Target, the ribonuclease P protein component from Mycobacteriaceae (possibly a single domain of it): MLPARYRMTRSAEFGATVSQGVRAAQPDLVVHTLRQTVDGEGPRIGLVVSKAVGNAVERHRVARRLRHVARALIDELEPADRVVIRALPGSRHAISARLEQELRTALNRALPKSEAAR

Starting design, a 73-residue minibinder: EEEELEFEEEEVELENGEKRYYIIFGAEDDYAYVMVLGEDPADFLFFGVKGKNKEEVLKKARKKAIELIKEAQ

Modelled complex:
Amino acid sequence: MLPARYRMTRSAEFGATVSQGVRAAQPDLVVHTLRQTVDGEGPRIGLVVSKAVGNAVERHRVARRLRHVARALIDELEPADRVVIRALPGSRHAISARLEQELRTALNRALPKSEAAR
Amino acid sequence: EEEELEFEEEEVELENGEKRYYIIFGAEDDYAYVMVLGEDPADFLFFGVKGKNKEEVLKKARKKAIELIKEAQ
Repeated sequence: MLPARYRMTRSAEFGATVSQGVRAAQPDLVVHTLRQTVDGEGPRIGLVVSKAVGNAVERHRVARRLRHVARALIDELEPADRVVIRALPGSRHAISARLEQELRTALNRALPKSEAAR
Repeated sequence: EEEELEFEEEEVELENGEKRYYIIFGAEDDYAYVMVLGEDPADFLFFGVKGKNKEEVLKKARKKAIELIKEAQ
């Protein structure tokens, strides 16, 4: 379960993260990350589990797994981080361990690692 | 709990039976964001739509998304 304070609920945050953020694709999910320059309250994570993934039951299951996985990784994010996780069709068949590995890999690629510039 | 951002998504069936998808989110009085998924869902187009009111914004977003999907056929 992902606590409410970490959930992305504003469309402007979604729009900014997707349009301005860094994209990293994995076999079963795509991650968009944006580190804001203005302080925000904690990291925010948004989920997109579209009809491309499956029916309503399948989408609910995938979303639940992704919230669980995201909860496990929240400590690796900064308060200014915004992350959008978009499930791909293959996620319907992916267990939580695989989704966690993919999310961790995508975040490592998309998030700023150090003070190194672009 | 369903405190996630609300969005409108639609499935569009092409003439060859293939299905494509678009997502509209952030529909406000004068602006919305649109994500049009590619043949490979990992690929996408993302853009904003502006209009005079929410009804116009949604109509423009839907029309543009469908046009892009059909052009990519």

The site on the target includes a helix carrying Ser11, Phe14, Gly15, Val18 and Ser19, strand residues Arg23, His32, Val48 and Arg86, and the stretch from Ser50 to Ala52. Arg7, Arg67, Leu88 and Pro89 also belong to it. The binder faces this surface with its strands and loops.

All structures and binding changes here are computed, and none has been measured in the lab. Each design adds binder mutations to the incumbent, the best design so far, and these carry forward only if it becomes the new incumbent.

Design 1 combines p.Glu9Leu and p.Pro41Ala. Glu9, on the first strand, lies against target Ser50 and Lys51 and hydrogen-bonds to the Lys51 backbone. Loop residue Pro41 touches target Pro89 and makes a backbone hydrogen bond to Arg86. Predicted affinity is far lower, and no reliable binding mode emerges. Leucine's side chain cannot hydrogen-bond and alanine lacks proline's rigidity, so either could be responsible.

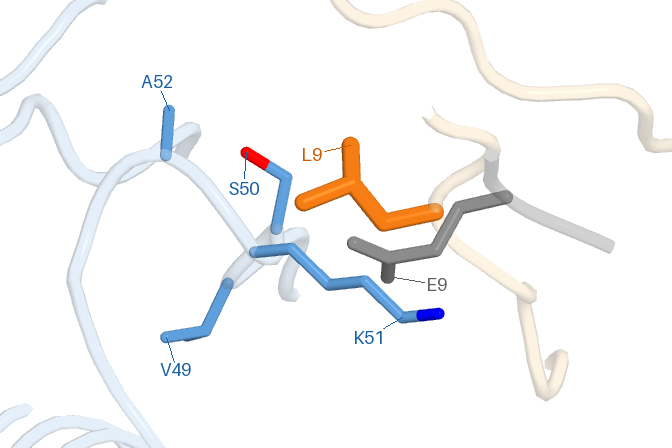
Binder p.Glu9Leu, laid onto the earlier pose near target Ser50 and Lys51, with the old side chain gray, the new one orange and target residues blue. Here and below, any dashes link polar atoms that lie close in one sampled model; the text goes by what most predictions agree on, which may be fewer bonds.

Design 2 pairs p.Met35Leu with p.Ala42Ser. Met35, on the third strand, rests on target Val18 and Arg86. Ala42, in a loop, touches target Leu88 and hydrogen-bonds through its backbone to Arg23 and Arg86. The modelled interface deteriorates. Leu35 only grazes Arg86, and Ser42 loses the hydrogen bonds. Branched leucine may lack methionine's reach, though its effect cannot be separated from the serine's.

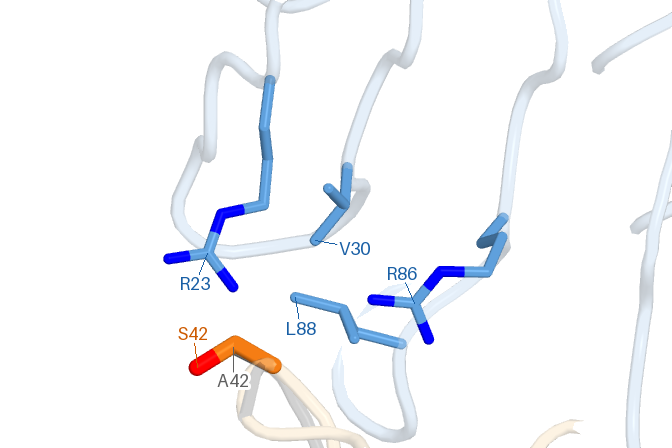
Binder p.Ala42Ser beside target Arg23, Val30, Arg86 and Leu88.

Design 3 makes p.Pro41Ala and p.Ala42Gly, at the loop residues whose backbones hold target Arg23 and Arg86. This is predicted to diminish binding, and the binder's placement becomes uncertain. Both mutations free the backbone, which probably makes the bound loop shape costlier to adopt.

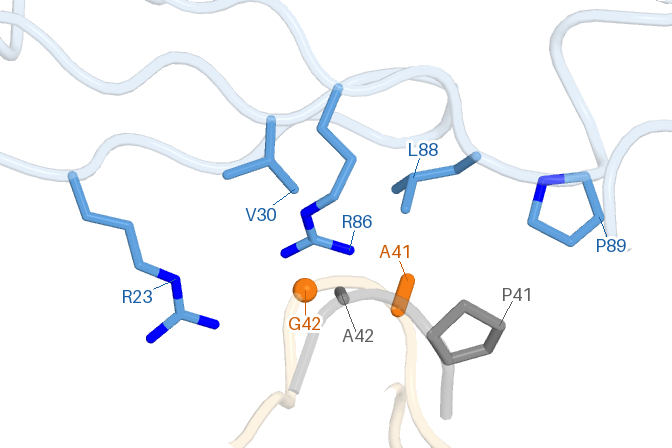
Binder p.Pro41Ala and p.Ala42Gly near target Arg23, Arg86, Leu88 and Pro89.

Design 4 introduces p.Gly26Phe on the second strand, where glycine just brushes target Ser11. The modelled interface improves, and this becomes the incumbent. Phe26 settles against target Phe14 and Val48, plausibly covering hydrophobic surface that glycine cannot. Elsewhere, binder Tyr22 replaces Tyr21 against target Lys51 and Ala52, and binder Asp43 gains a salt bridge to Arg23.

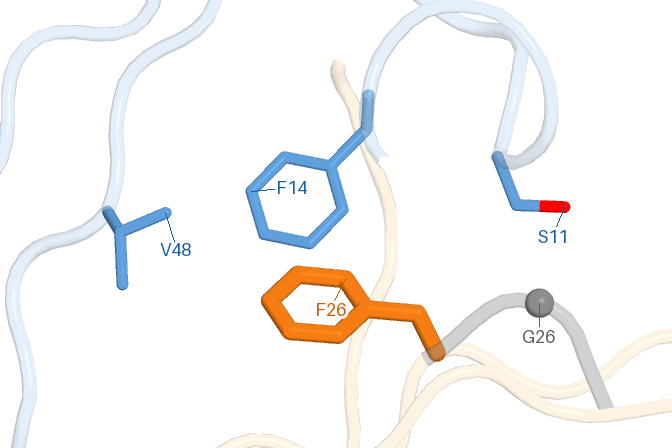
Binder p.Gly26Phe with target Ser11, Phe14 and Val48.

Design 5 carries p.Glu4Asp and p.Phe44Leu. Glu4, in the N-terminal loop, forms a salt bridge with target Arg67, while Phe44, on the fourth strand, contacts target Val18, His32 and Arg86. Predicted affinity is lower. Asp4 pairs with both Arg7 and Arg67, but Leu44 retains only Arg86. The missing aromatic ring is the likelier cause, although neither mutation is tested alone.

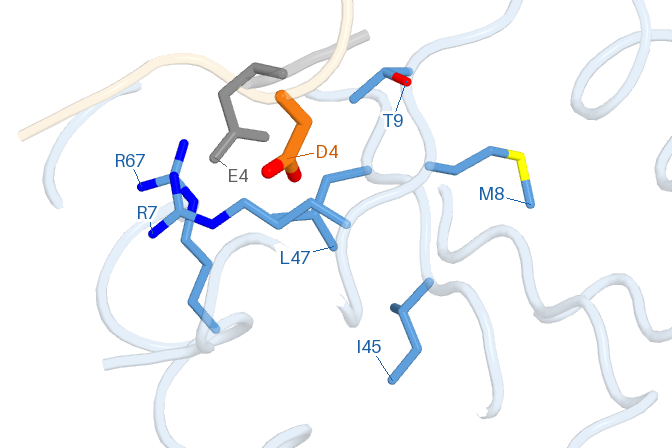
Binder p.Glu4Asp near target Arg7 and Arg67.

In design 6, p.Glu4Leu replaces the same glutamate, the partner of target Arg67. The mutation is predicted to diminish binding. Leu4 makes only marginal contact with target Leu47, and the salt bridge is gone, suggesting that this arginine-rich corner prefers an acid.

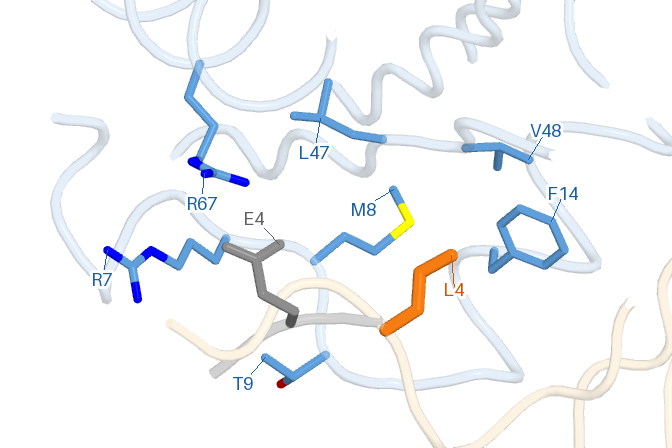
Binder p.Glu4Leu among target Arg7, Leu47 and Arg67.

Design 7 tests p.Pro41Val, at the proline that meets target Arg86 and Pro89. The modelled interface deteriorates. Val41 touches target Leu88 instead, and the backbone hydrogen bond to Arg86 disappears. Proline's ring may hold the loop in the shape that bond needs, which also fits the alanine designs.

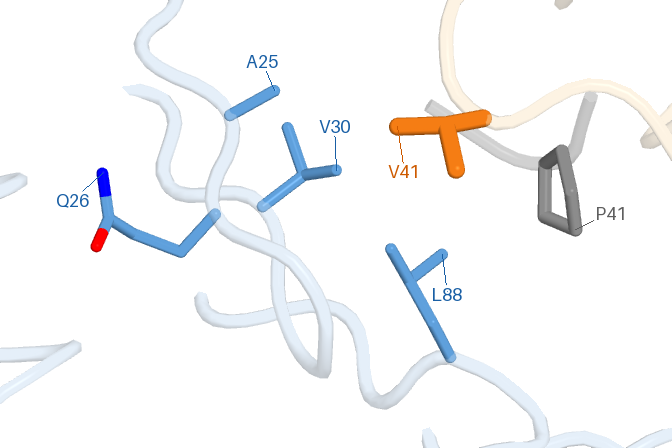
Binder p.Pro41Val near target Val30 and Leu88, with the old binder laid onto the new pose.

Design 8 joins p.Glu9Thr to p.Phe46Arg. Glu9 hydrogen-bonds to the backbone of target Lys51, and Phe46, on the fourth strand, covers target Phe14, Gly15, Val18 and Ser19. Predicted affinity is much lower, and the binder shifts position. Thr9 still touches Ser50 and Lys51 but loses the hydrogen bond. Arg46 contacts only Ser19, hydrogen-bonding to its backbone. Both losses may contribute.

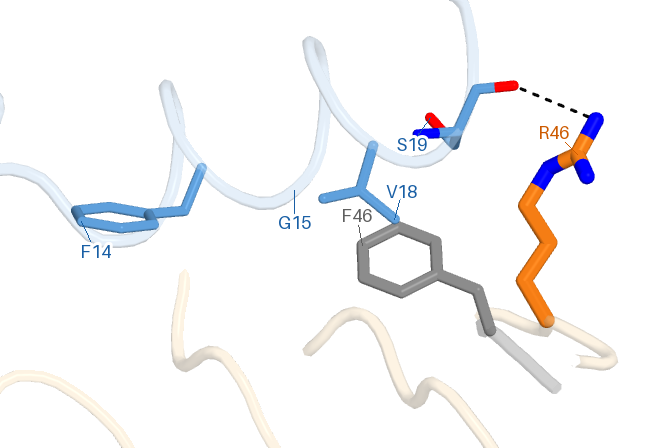
Binder p.Phe46Arg facing target Phe14, Gly15, Val18 and Ser19.

Design 9 has p.Leu5Asn and p.Tyr22Lys. Leu5, in the N-terminal loop, touches target Thr9 and Phe14 and shares a backbone hydrogen bond with Met8. Tyr22, on the second strand, leans on target Lys51 and Ala52. The pair is predicted to diminish binding sharply, leaving no dependable pose. Asparagine is probably a poor partner for Phe14, and the new lysine may repel Lys51.

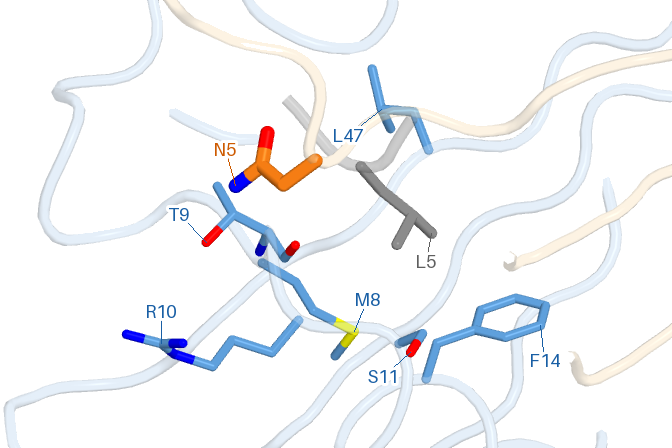
Binder p.Leu5Asn, laid onto the earlier pose near target Met8, Thr9 and Phe14.

Design 10 makes p.Ala42Glu, where alanine sits against target Leu88 with its backbone bonded to Arg23 and Arg86. Predicted affinity is lower. Glu42 keeps all these contacts, so they do not explain the result. It gains no salt bridge despite the neighboring arginines, and farther away binder Phe25 displaces Phe26 from target Phe14.

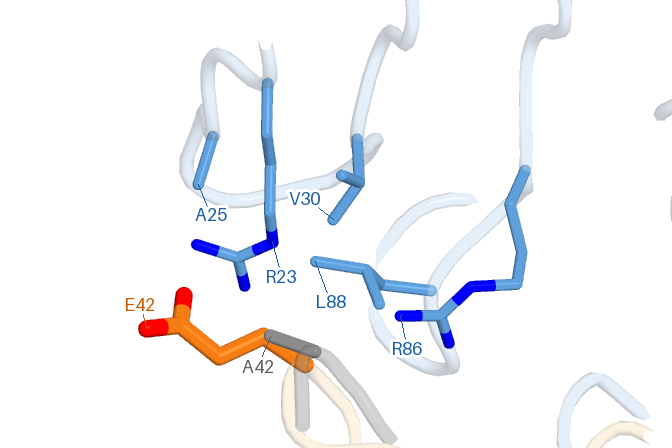
Binder p.Ala42Glu beside target Arg23, Arg86 and Leu88.

Design 11 applies p.Met35Gln to the methionine spanning target Val18 and Arg86. The modelled interface deteriorates. Gln35 keeps Arg86 but loses Val18, as Leu35 does. Glutamine is similar in length to methionine but polar, so reaching the valine seems to take a side chain that is both long and nonpolar.

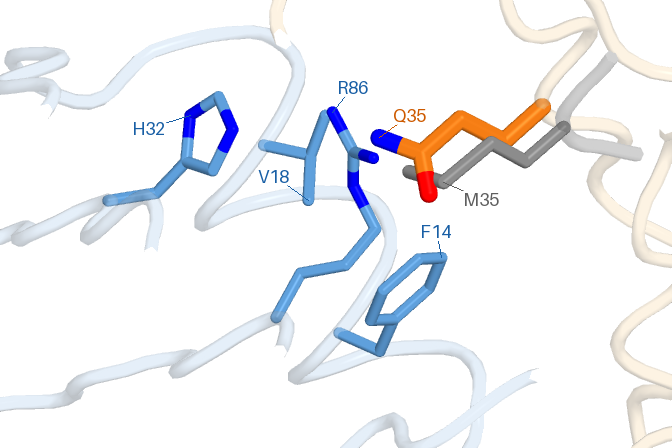
Binder p.Met35Gln with target Val18, His32 and Arg86.

Design 12 brings together p.Phe26Arg and p.Glu28Ala on the second strand. Phe26 contacts target Phe14 and Val48, and Glu28 hydrogen-bonds to target Ser11. These mutations are predicted to diminish binding. Arg26 offers only a backbone hydrogen bond to Ser11, and Ala28 has no lasting contact. A positive charge plausibly suits the hydrophobic patch poorly, though the alanine could share the blame.

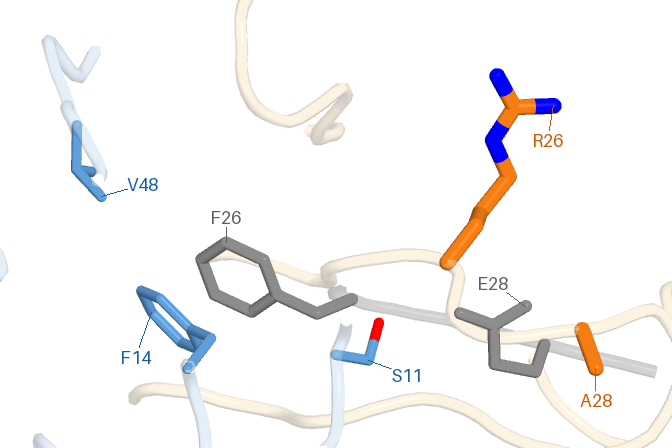
Binder p.Phe26Arg and p.Glu28Ala near target Ser11, Phe14 and Val48.

Design 13 uses p.Glu28Ser alone, again replacing the glutamate bonded to target Ser11. Predicted affinity is about the same, and the incumbent stays. Ser28 hardly reaches Ser11, and binder Asp43 loses its salt bridge to target Arg23. Both interactions appear dispensable, which points toward position 26 as the problem in design 12.

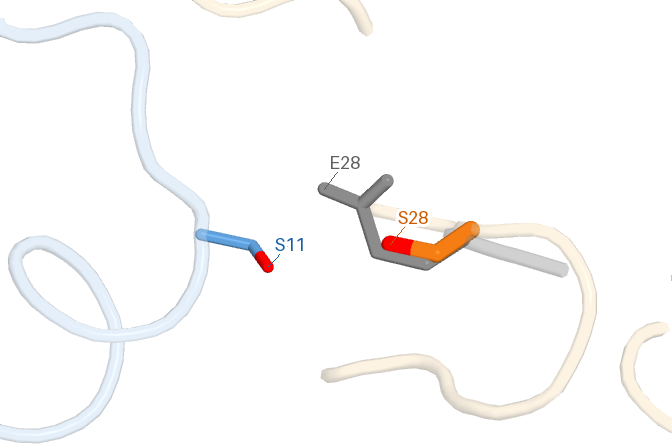
Binder p.Glu28Ser next to target Ser11.

Design 14 makes p.Glu9Asp, shortening the acid that contacts target Ser50 and Lys51. It is predicted to boost binding greatly and becomes the incumbent. Asp9 keeps the hydrogen bond to the Lys51 backbone and adds one from its own backbone to that residue. The shorter side chain may draw the chains closer while keeping the carboxylate that leucine and threonine lack. Binder Tyr21 returns to target Lys51 and Ala52 in place of Tyr22, Ile23 meets Ser50, and Phe26 leaves Phe14.

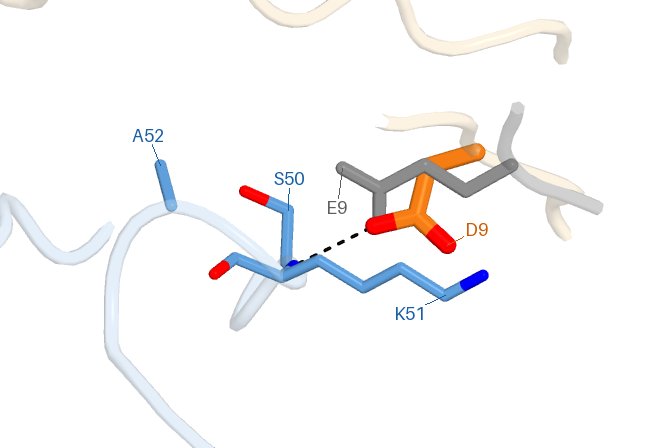
Binder p.Glu9Asp with target Ser50, Lys51 and Ala52.

Design 15 places p.Ala27Glu on the second strand, where alanine only skims target Ser11. The modelled interface is essentially unchanged in quality, so the mutation is not kept. Glu27 gains a salt bridge to target Arg10 and hydrogen bonds to the backbones of Ser11 and Ala12. These may only repay the cost of taking a carboxylate out of water.

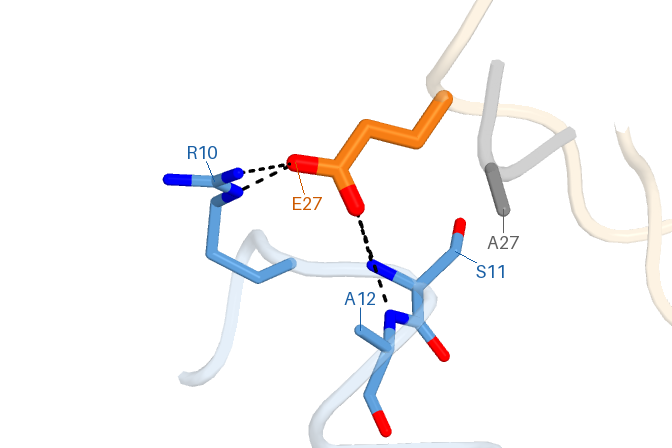
Binder p.Ala27Glu near target Arg10, Ser11 and Ala12.

Design 16 combines p.Ile23Leu and p.Glu39Lys. Ile23, on the second strand, touches target Ser50, while loop residue Glu39 has no persistent target contact. Predicted affinity is higher, and both mutations enter the incumbent. Leu23 still touches Ser50, Lys39 stays clear of the target, and binder Glu2 gains a salt bridge to target Arg7. The mutated residues' contacts do not explain the gain, and neither can be credited alone.

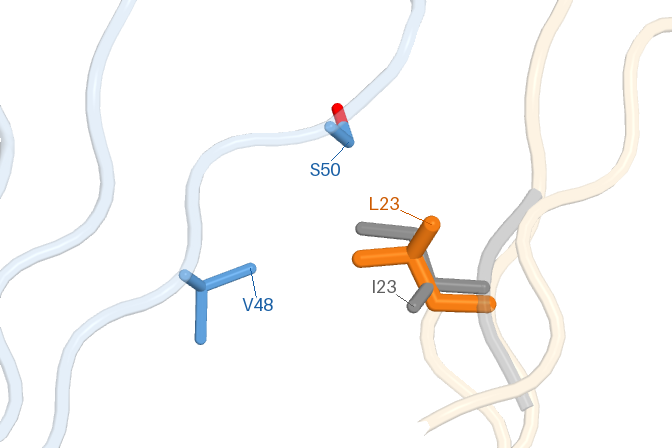
Binder p.Ile23Leu beside target Val48 and Ser50.

Design 17 pairs p.Leu37Tyr with p.Phe46Arg. Leu37, on the third strand, is in light contact with target Ser50, Ala52 and Arg86, and Phe46 lies along the target helix from Phe14 to Ser19. The modelled interface deteriorates. Tyr37 rests on Ala52, while Arg46 again holds only Ser19. The repeat suggests that arginine cannot replace a flat ring over Gly15 and Val18, though the tyrosine's share is unknown.

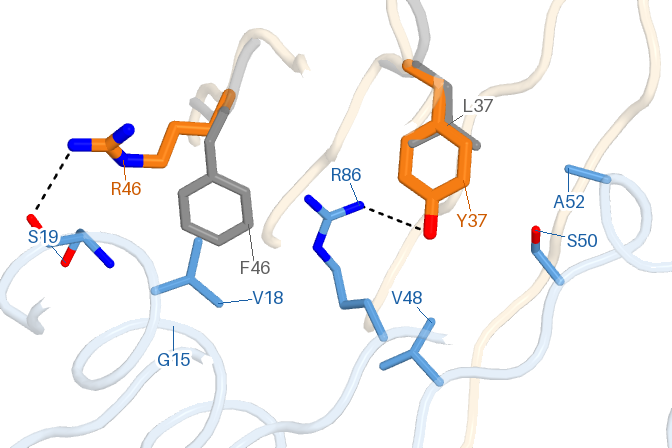
Binder p.Leu37Tyr and p.Phe46Arg with target Gly15, Val18, Ser19 and Ala52.

Design 18 carries p.Leu5Ser and p.Ala42Asp. Leu5 contacts target Phe14, and Ala42 meets target Arg23, Arg86 and Leu88. Predicted affinity is far lower. Asp42 preserves its contacts and adds a salt bridge to Arg23, but Ser5 detaches, and binder Phe46 also loses Phe14. Uncovering Phe14 is a plausible cause, although the result for Glu42 suggests the acid may hurt too.

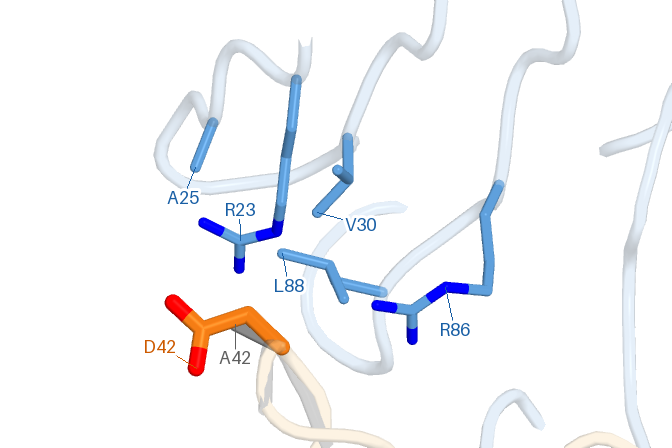
Binder p.Ala42Asp near target Arg23, Arg86 and Leu88.

The best design overall is design 16, with p.Glu9Asp, p.Ile23Leu, p.Gly26Phe and p.Glu39Lys. Its interface is confidently modelled, and its predicted affinity is far higher than the starting design's.

Final sequence: EEEELEFEDEEVELENGEKRYYLIFFAEDDYAYVMVLGKDPADFLFFGVKGKNKEEVLKKARKKAIELIKEAQ

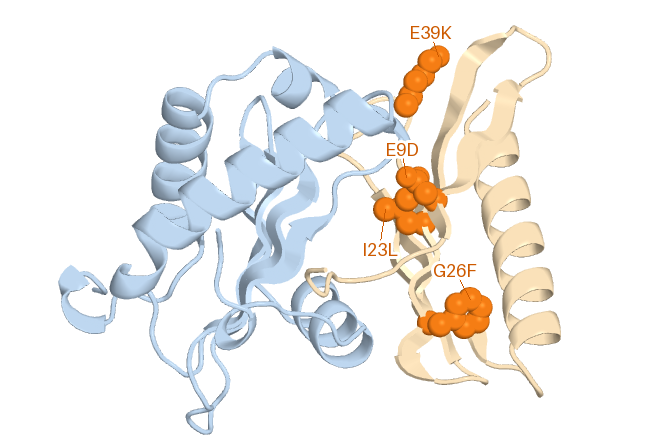
The final complex, with the target pale blue, the binder pale orange and side chains that differ from the start as orange spheres.

The predictions favor a hydrophobic center against target Phe14, Gly15 and Val18, with leucine at binder position 5, methionine at 35 and phenylalanine at 44 and 46. The evidence for 5, 44 and 46 comes only from paired mutations. Phenylalanine is also favored at 26, although in the final model it only makes a backbone hydrogen bond to target Ser11, and binder Phe25 covers Phe14 and Val48.

Around this center, the predictions favor aspartate at binder position 9 against target Ser50 and Lys51, an acid at 4 for target Arg67, and Pro41 and Ala42 presenting their backbones to target Arg23 and Arg86. Leu23 and Lys39 are supported only together, while positions 27 and 28 tolerate the substitutions tried singly. The predictions argue against polar or charged replacements in the center, loosening the 41–42 loop, and enlarging Ala42. An extra salt bridge to this arginine-rich target does not by itself ensure higher predicted affinity.